The binder covers a face of a cold shock domain-containing protein from Actinomycetes, where β-strands display aromatic side chains among charged residues and flanking loops. It is a minibinder of 92 residues. All structures and binding outcomes here are computed rather than measured.

Target: MPARGGEGVVARYDADRGFGFITPDAGGDDLFLHVSVIVGSESLEKGDRVRYKVRQSDRGPQADRVERL

Starting binder: MKFRVLSIERGEINGKPSYETEFIDENGQKYALVSKGKNIMALVQDKDGEWVPYLDKDYEKQKKNYISPVLPSYIKELVKLHKELVKKLKKQ

Folding the sequences together gives this model.
């Protein structure tokens, strides 16, 4: 059931291009995130803890509705 | 559609390699792909020069008010090119 959502840590955040990666606490593949899926106006940086949903795609799992904890 | 490679770069995420490519098409539209393992994020440059997700049909159903340009879907072709370029870079 971990594929639907969870908590994790931002492993990379590229502010210039507006994307990053989340490492899930539960394990598995890192999740891509784009700044457009971050809830509210929060910015992220490497090391932040986040809550997220998972969206599956042909390119692998991606984060959605990312919220900084 | 023909795509020209603007750059290929190797990076790192949590000590593991990541790969980034940038392409330009015949109309001047720029695209960027970033991969780590099997995961690939695709980005397209909008009219203001900002990079936004290159959305596919699965994402569009959840983001009706997306900020991405409306473009023909070249994402499968760009992913294929990205993977081929990464293979060449790894052989070096």
């Amino acid at each position: 059931m971990p594929a639907r959502g969870g908590e994790g840590v931002v492993a990379r955040y590229d502010a210039d291009r507006g994307f990053g990666f989340i490492t899930p606490d539960a394990g598995g593949d890192d999740l891509f995130l784009h700044v457009s899926v971050i809830v509210g106006s929060e910015s992220l940086e490497k090391g932040d803890r986040v809550r997220y949903k998972v969206r599956q795609s042909d390119r692998g799992p991606q984060a959605d509705r990312v919220e900084r904890l | 559609m023909k795509f020209r490679v603007l750059s290929i770069e190797r990076g790192e995420i949590n000590g593991k390699p990541s790969y980034e490519t940038e392409f330009i098409d015949e109309n001047g539209q720029k695209y960027a792909l970033v991969s780590k393992g099997k995961n690939i994020m695709a980005l397209v440059q909008d009219k203001d020069g900002e990079w936004v997700p290159y959305l596919d049909k699965d994402y569009e159903k959840q983001k009706k008010n997306y900020i991405s340009p409306v473009l023909p879907s070249y994402i499968k072709e760009l992913v294929k090119l990205h993977k081929e370029l990464v293979k060449k870079l790894k052989k070096q």

Each variant is built on, and compared with, the best design so far, called the parent.

## Variant 1: position 55

Swapping L to D at position 55 is predicted to benefit binding. This binder loop leucine has no steady target contact, whereas aspartate forms a salt bridge with target R55. That charge pairing probably outweighs the loss of binder M41's packing on target L33. The swap is kept.

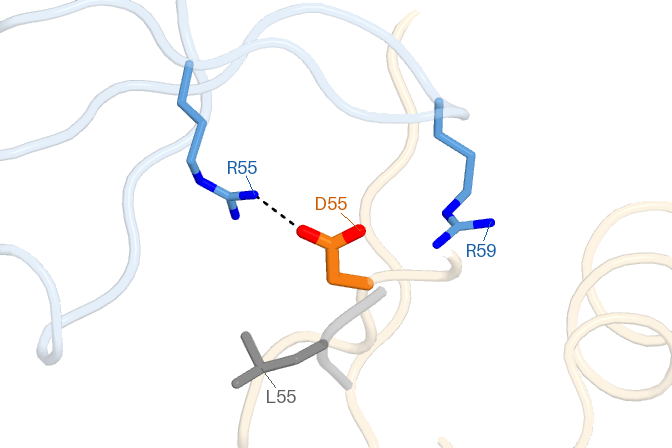
L to D at binder position 55 near target R55 and R59, with the old side chain gray, the new one orange and target residues blue. Throughout, dashed lines are the polar contacts of just the one model drawn; the description keeps to bonds found in a majority of the models.

## Variant 2: position 43

L to H at position 43, in strand 4, is a large step backward in predicted binding. The parent's leucine only grazes target H34. With histidine the complex cannot be modelled reliably, so contacts offer no explanation. Leucine stays.

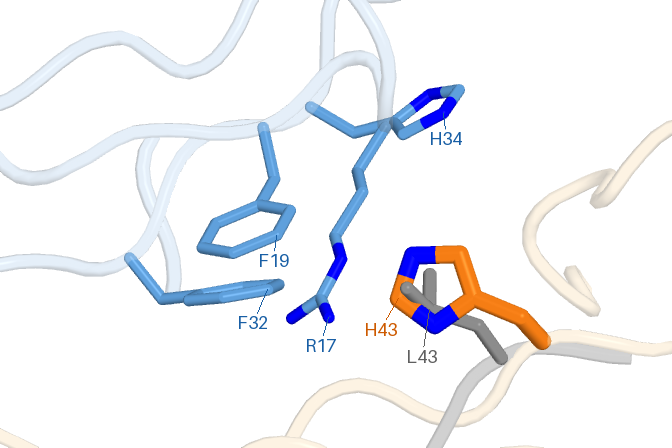
L to H at position 43, with target R17, F19, F32 and H34.

## Variant 3: positions 14 and 54

Given N to L at position 14 and Y to T at position 54, the variant is expected to fall short of the parent. In the parent's loops, N14 hydrogen-bonds to target T23, and the Y54 backbone to target R59. The variant's placement is uncertain, and the two effects cannot be separated. Neither swap is kept.

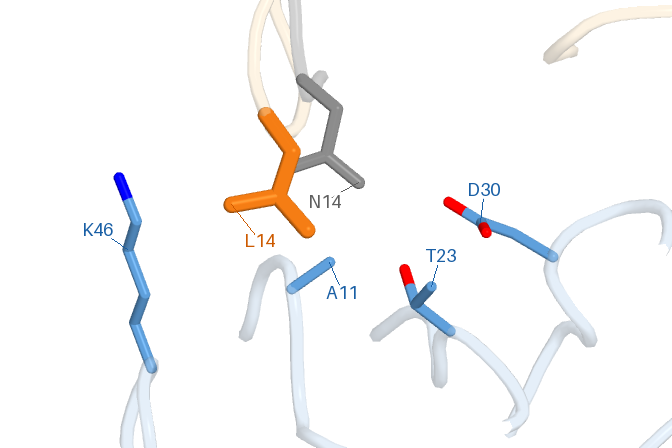
N to L at position 14, with target T23 and D30.

## Variant 4: position 53

For predicted binding, P to D at position 53 is highly beneficial. Both residues pack on target H34 from strand 5, and binder M41 now joins them. That small change hardly explains so large a gain, though a carboxylate may suit the polar surroundings, which include target R55 and Q62. This becomes the parent.

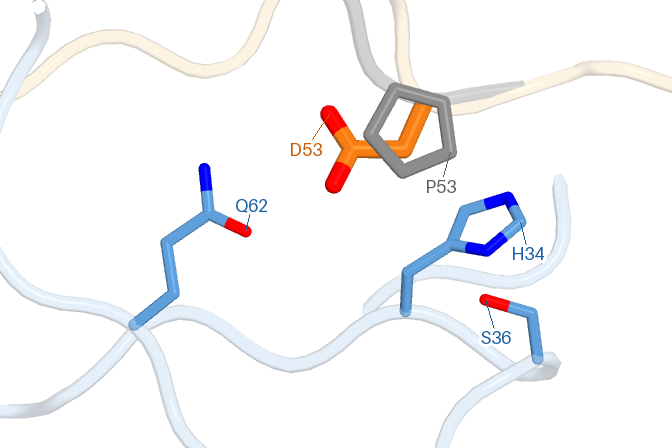
P to D at position 53, with target H34, S36 and Q62.

## Variant 5: positions 18 and 36

S to V at position 18 with K to H at position 36 improves on the parent's modelled binding. In strand 2, serine only brushes target R12, while valine packs on target F21. In strand 3, histidine gives up lysine's salt bridge to target D30 but lies against target F32 as well as F21. Binder V34 loses touch with that F21. Better coverage of the aromatic rings may explain the gain, though neither swap can claim it alone. Both carry forward.

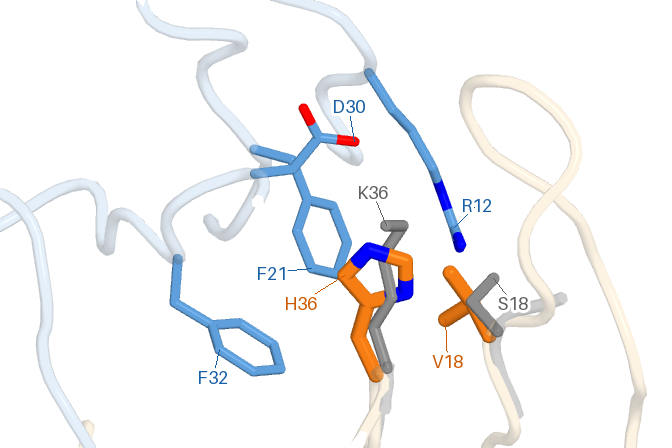
S to V at position 18 and K to H at position 36, with target R12, F21, D30 and F32.

## Variant 6: position 53

With D to W at position 53, the variant is expected to bind far less well than the parent. In this parent, aspartate packs on target H34, makes a backbone hydrogen bond to it, and pairs with target R55. Tryptophan packs on target H34, V37 and Q62 but loses both polar links. Bulk seems a poor substitute here, and aspartate stays.

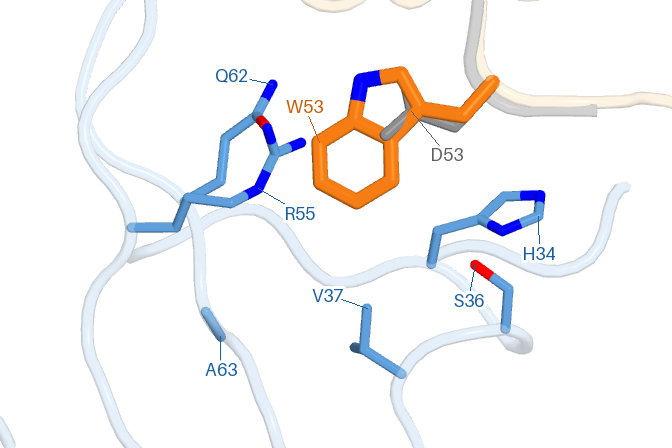
D to W at position 53, with target H34, V37, R55 and Q62.

## Variant 7: position 57

K to E at position 57 is about neutral for predicted binding. Neither residue holds a steady target contact from this loop, which may be why reversing the charge matters so little. The parent is unchanged.

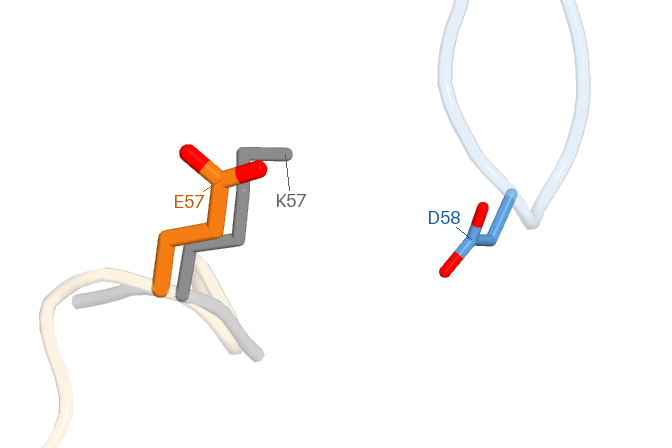
K to E at position 57, with target D58.

## Variant 8: positions 9 and 32

In terms of computed binding, E to K at position 9 with A to F at position 32 is an improvement. Position 9, in strand 1, makes no lasting contact either way. In strand 3, alanine scarcely reaches target R17, whereas phenylalanine packs on target R17 and F19. Binder E20 loses its salt bridge to R17, while binder D53 gains a hydrogen bond to target Q62. The new ring is the likelier contributor, but the swaps are untested separately. Both are kept.

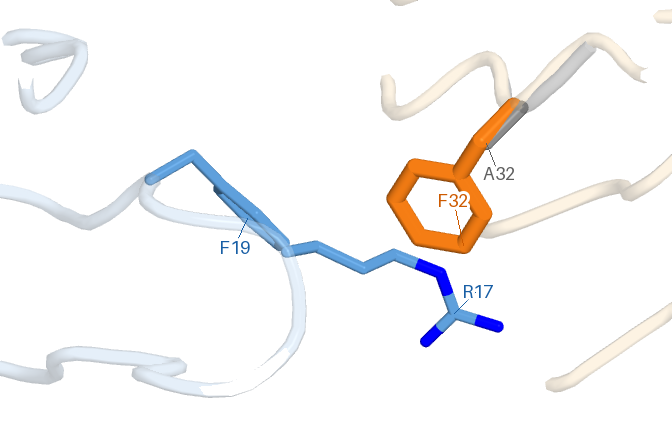
A to F at position 32, with target R17 and F19.

## Variant 9: position 32

Given F to Y at position 32, the variant is expected to roughly equal the parent in binding. Both rings pack on target R17 and F19, and the hydroxyl finds no evident partner. Phenylalanine stays.

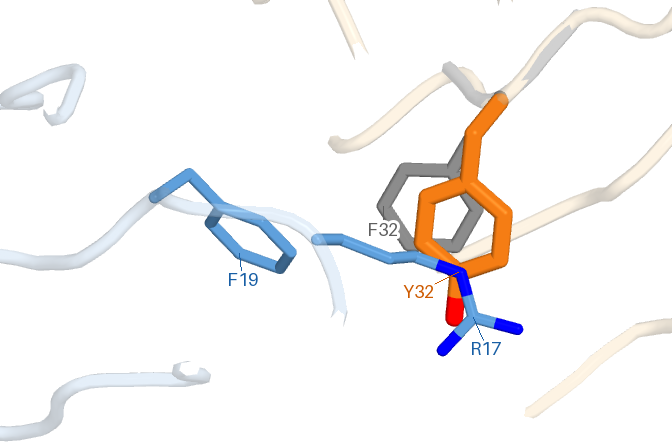
F to Y at position 32, with target R17 and F19.

## Variant 10: positions 34 and 41

V to F at position 34 with M to L at position 41 is predicted to be very detrimental to binding. In strand 3, phenylalanine adds target R12 and F21 to valine's partners, target F19 and F32, but binder V18 and H36 lose aromatic packing. In strand 4, leucine keeps target F32 and gains F19, yet loses methionine's reach to target L33, H34 and Q62. Crowding, shorter reach or both could be responsible. The pair is dropped.

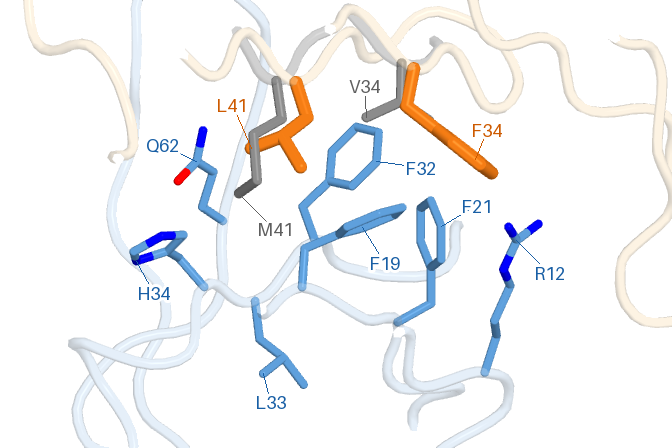
V to F at position 34 and M to L at position 41, with target F19, F21, F32 and H34.

## Variant 11: position 43

L to F at position 43 is a major setback for modelled binding. Leucine packs on target F19. Phenylalanine also reaches target H34, but binder M41 loses its packing on target L33 and H34. With histidine also faring badly, this site seems ill suited to a ring. The parent stands.

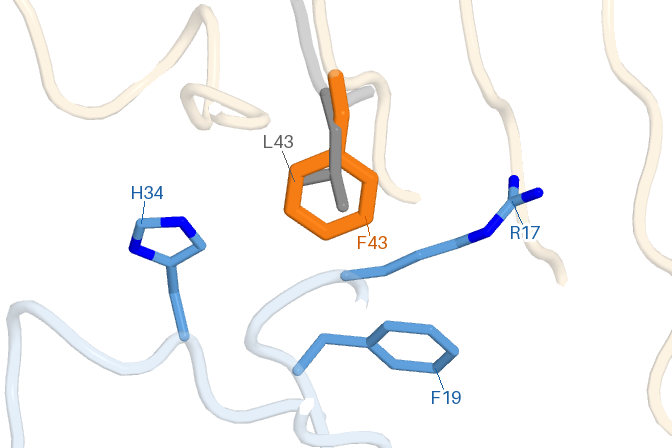
L to F at position 43, with target R17, F19 and H34.

## Variant 12: positions 20 and 34

Given E to D at position 20 and V to Y at position 34, predicted binding falls far short of the parent's. The shorter acid in strand 2 loses the salt bridge to target R12. Tyrosine hydrogen-bonds to that arginine and packs on target F19 and F21, but leaves target F32, while binder V18 again loses F21. Either swap could account for the drop, and neither is kept.

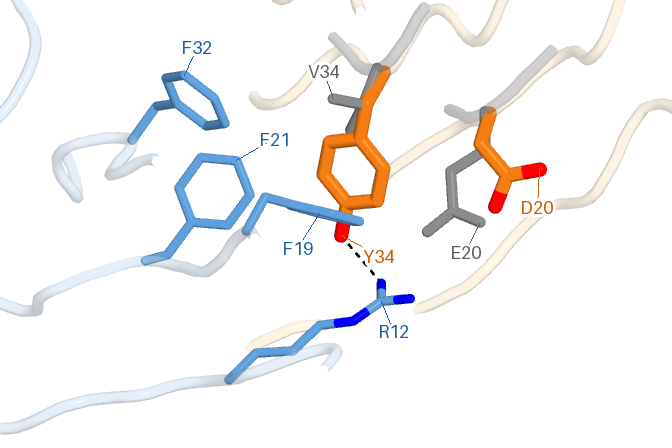
E to D at position 20 and V to Y at position 34, with target R12, F19, F21 and F32.

## Variant 13: position 39

For binding, N to L at position 39 is computed to be strongly detrimental. Both residues pack on target F32 and P61 from strand 4, but neighbouring binder I40 loses its backbone hydrogen bond to target R59. Asparagine may help position this stretch against the target's loop, and it stays.

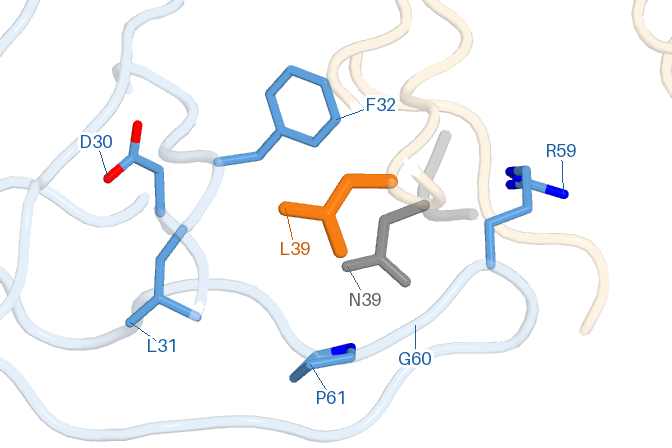
N to L at position 39, with target F32, R59 and P61.

## Variant 14: position 53

D to E at position 53 is a step backward in predicted binding. Glutamate keeps the contacts with target H34 and Q62 and adds a salt bridge to target R55. However, binder D55 loses its backbone hydrogen bond to that arginine and its packing on target S57. The longer side chain may shift the adjoining loop, and the swap is discarded.

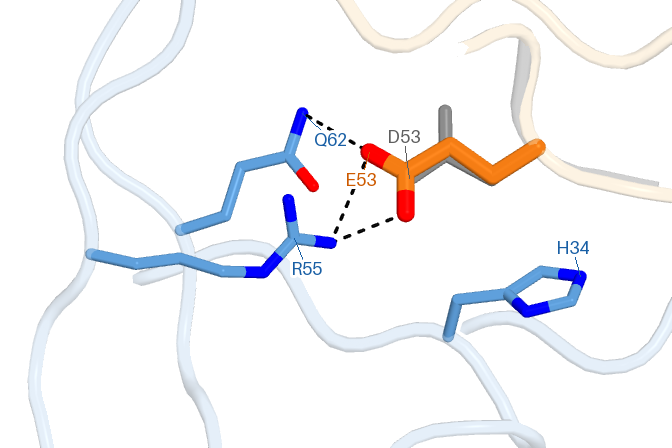
D to E at position 53, with target H34, R55 and Q62.

## Variant 15: position 14

With N to L at position 14, this time alone, the variant is expected to bind less well than the parent. Asparagine hydrogen-bonds to target T23 and D30, while leucine merely skims T23, and binder I13 loses its packing on target R12. This edge appears to favor a polar side chain, so asparagine remains.

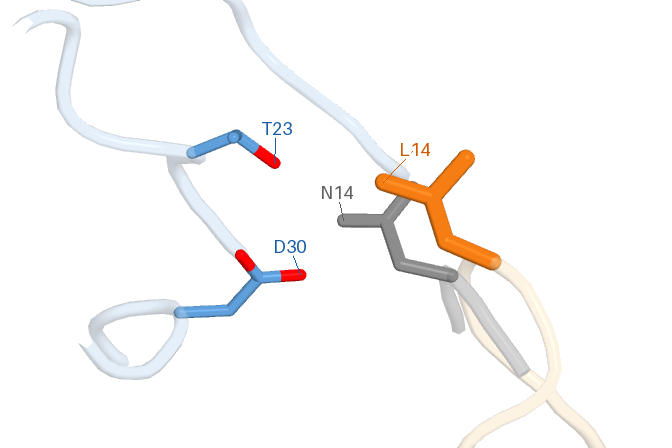
N to L at position 14, with target T23 and D30.

## Variant 16: positions 20 and 53

E to F at position 20 with D to Y at position 53 is predicted to harm binding greatly. Phenylalanine trades the salt bridge with target R12 for packing on R12 and F19. Tyrosine retains contact with target H34 and the hydrogen bond to Q62, but binder D55 again loses its backbone bond to target R55. Removing two acids beside arginines plausibly hurts, though their shares are unknown. Neither swap is kept.

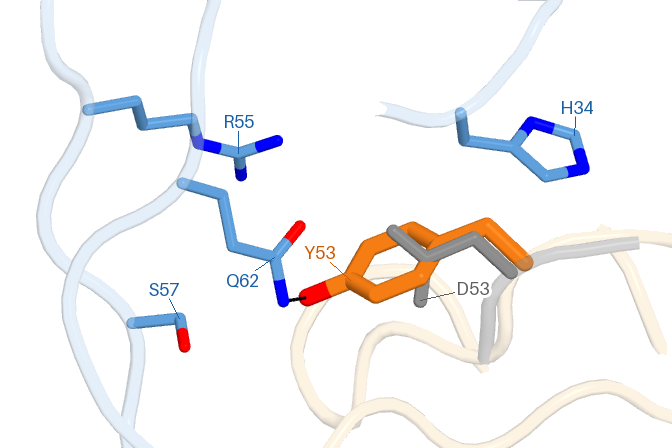
E to F at position 20 and D to Y at position 53, with target H34, R55 and Q62.

## What this target wants

The best design is variant 8, carrying K9, V18, F32, H36, D53 and D55. Its modelled interface is confident, and its predicted binding is far better than the starting binder's.

Final binder: MKFRVLSIKRGEINGKPVYETEFIDENGQKYFLVSHGKNIMALVQDKDGEWVDYDDKDYEKQKKNYISPVLPSYIKELVKLHKELVKKLKKQ

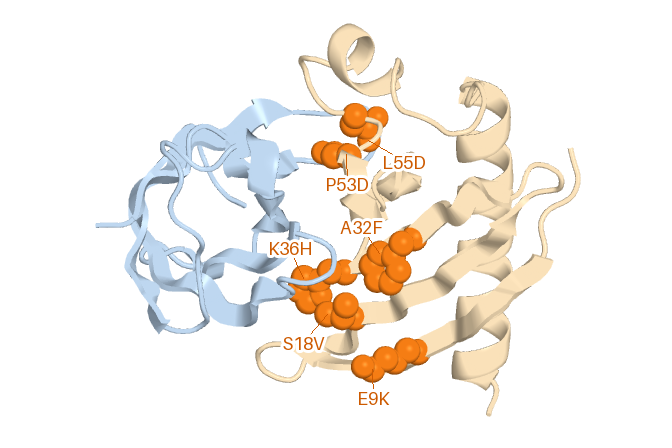
The final complex, with the target pale blue, the binder pale orange and side chains that differ from the start as orange spheres.

The predictions favor covering target F19, F21 and F32 with the binder's V18, V34, H36, M41 and L43, plus phenylalanine or tyrosine at binder position 32 against target R17 and F19. Around that core they favor polar binder residues: E20 and E22 facing target R12 and R17, N14 bonding to target T23 and D30, and N39 beside the backbone link to target R59. Aspartate suits binder position 55, near target R55 and R59, and is the best residue tried at position 53, against target H34 and Q62.

They disfavor rings at binder position 43, larger residues at 53, and leucine at 14 or 39. Aromatics at binder position 34 and loss of E20 also look unfavorable, although those swaps appear only in pairs. On this face, fit and chemistry seem to matter more than simply touching more of the target.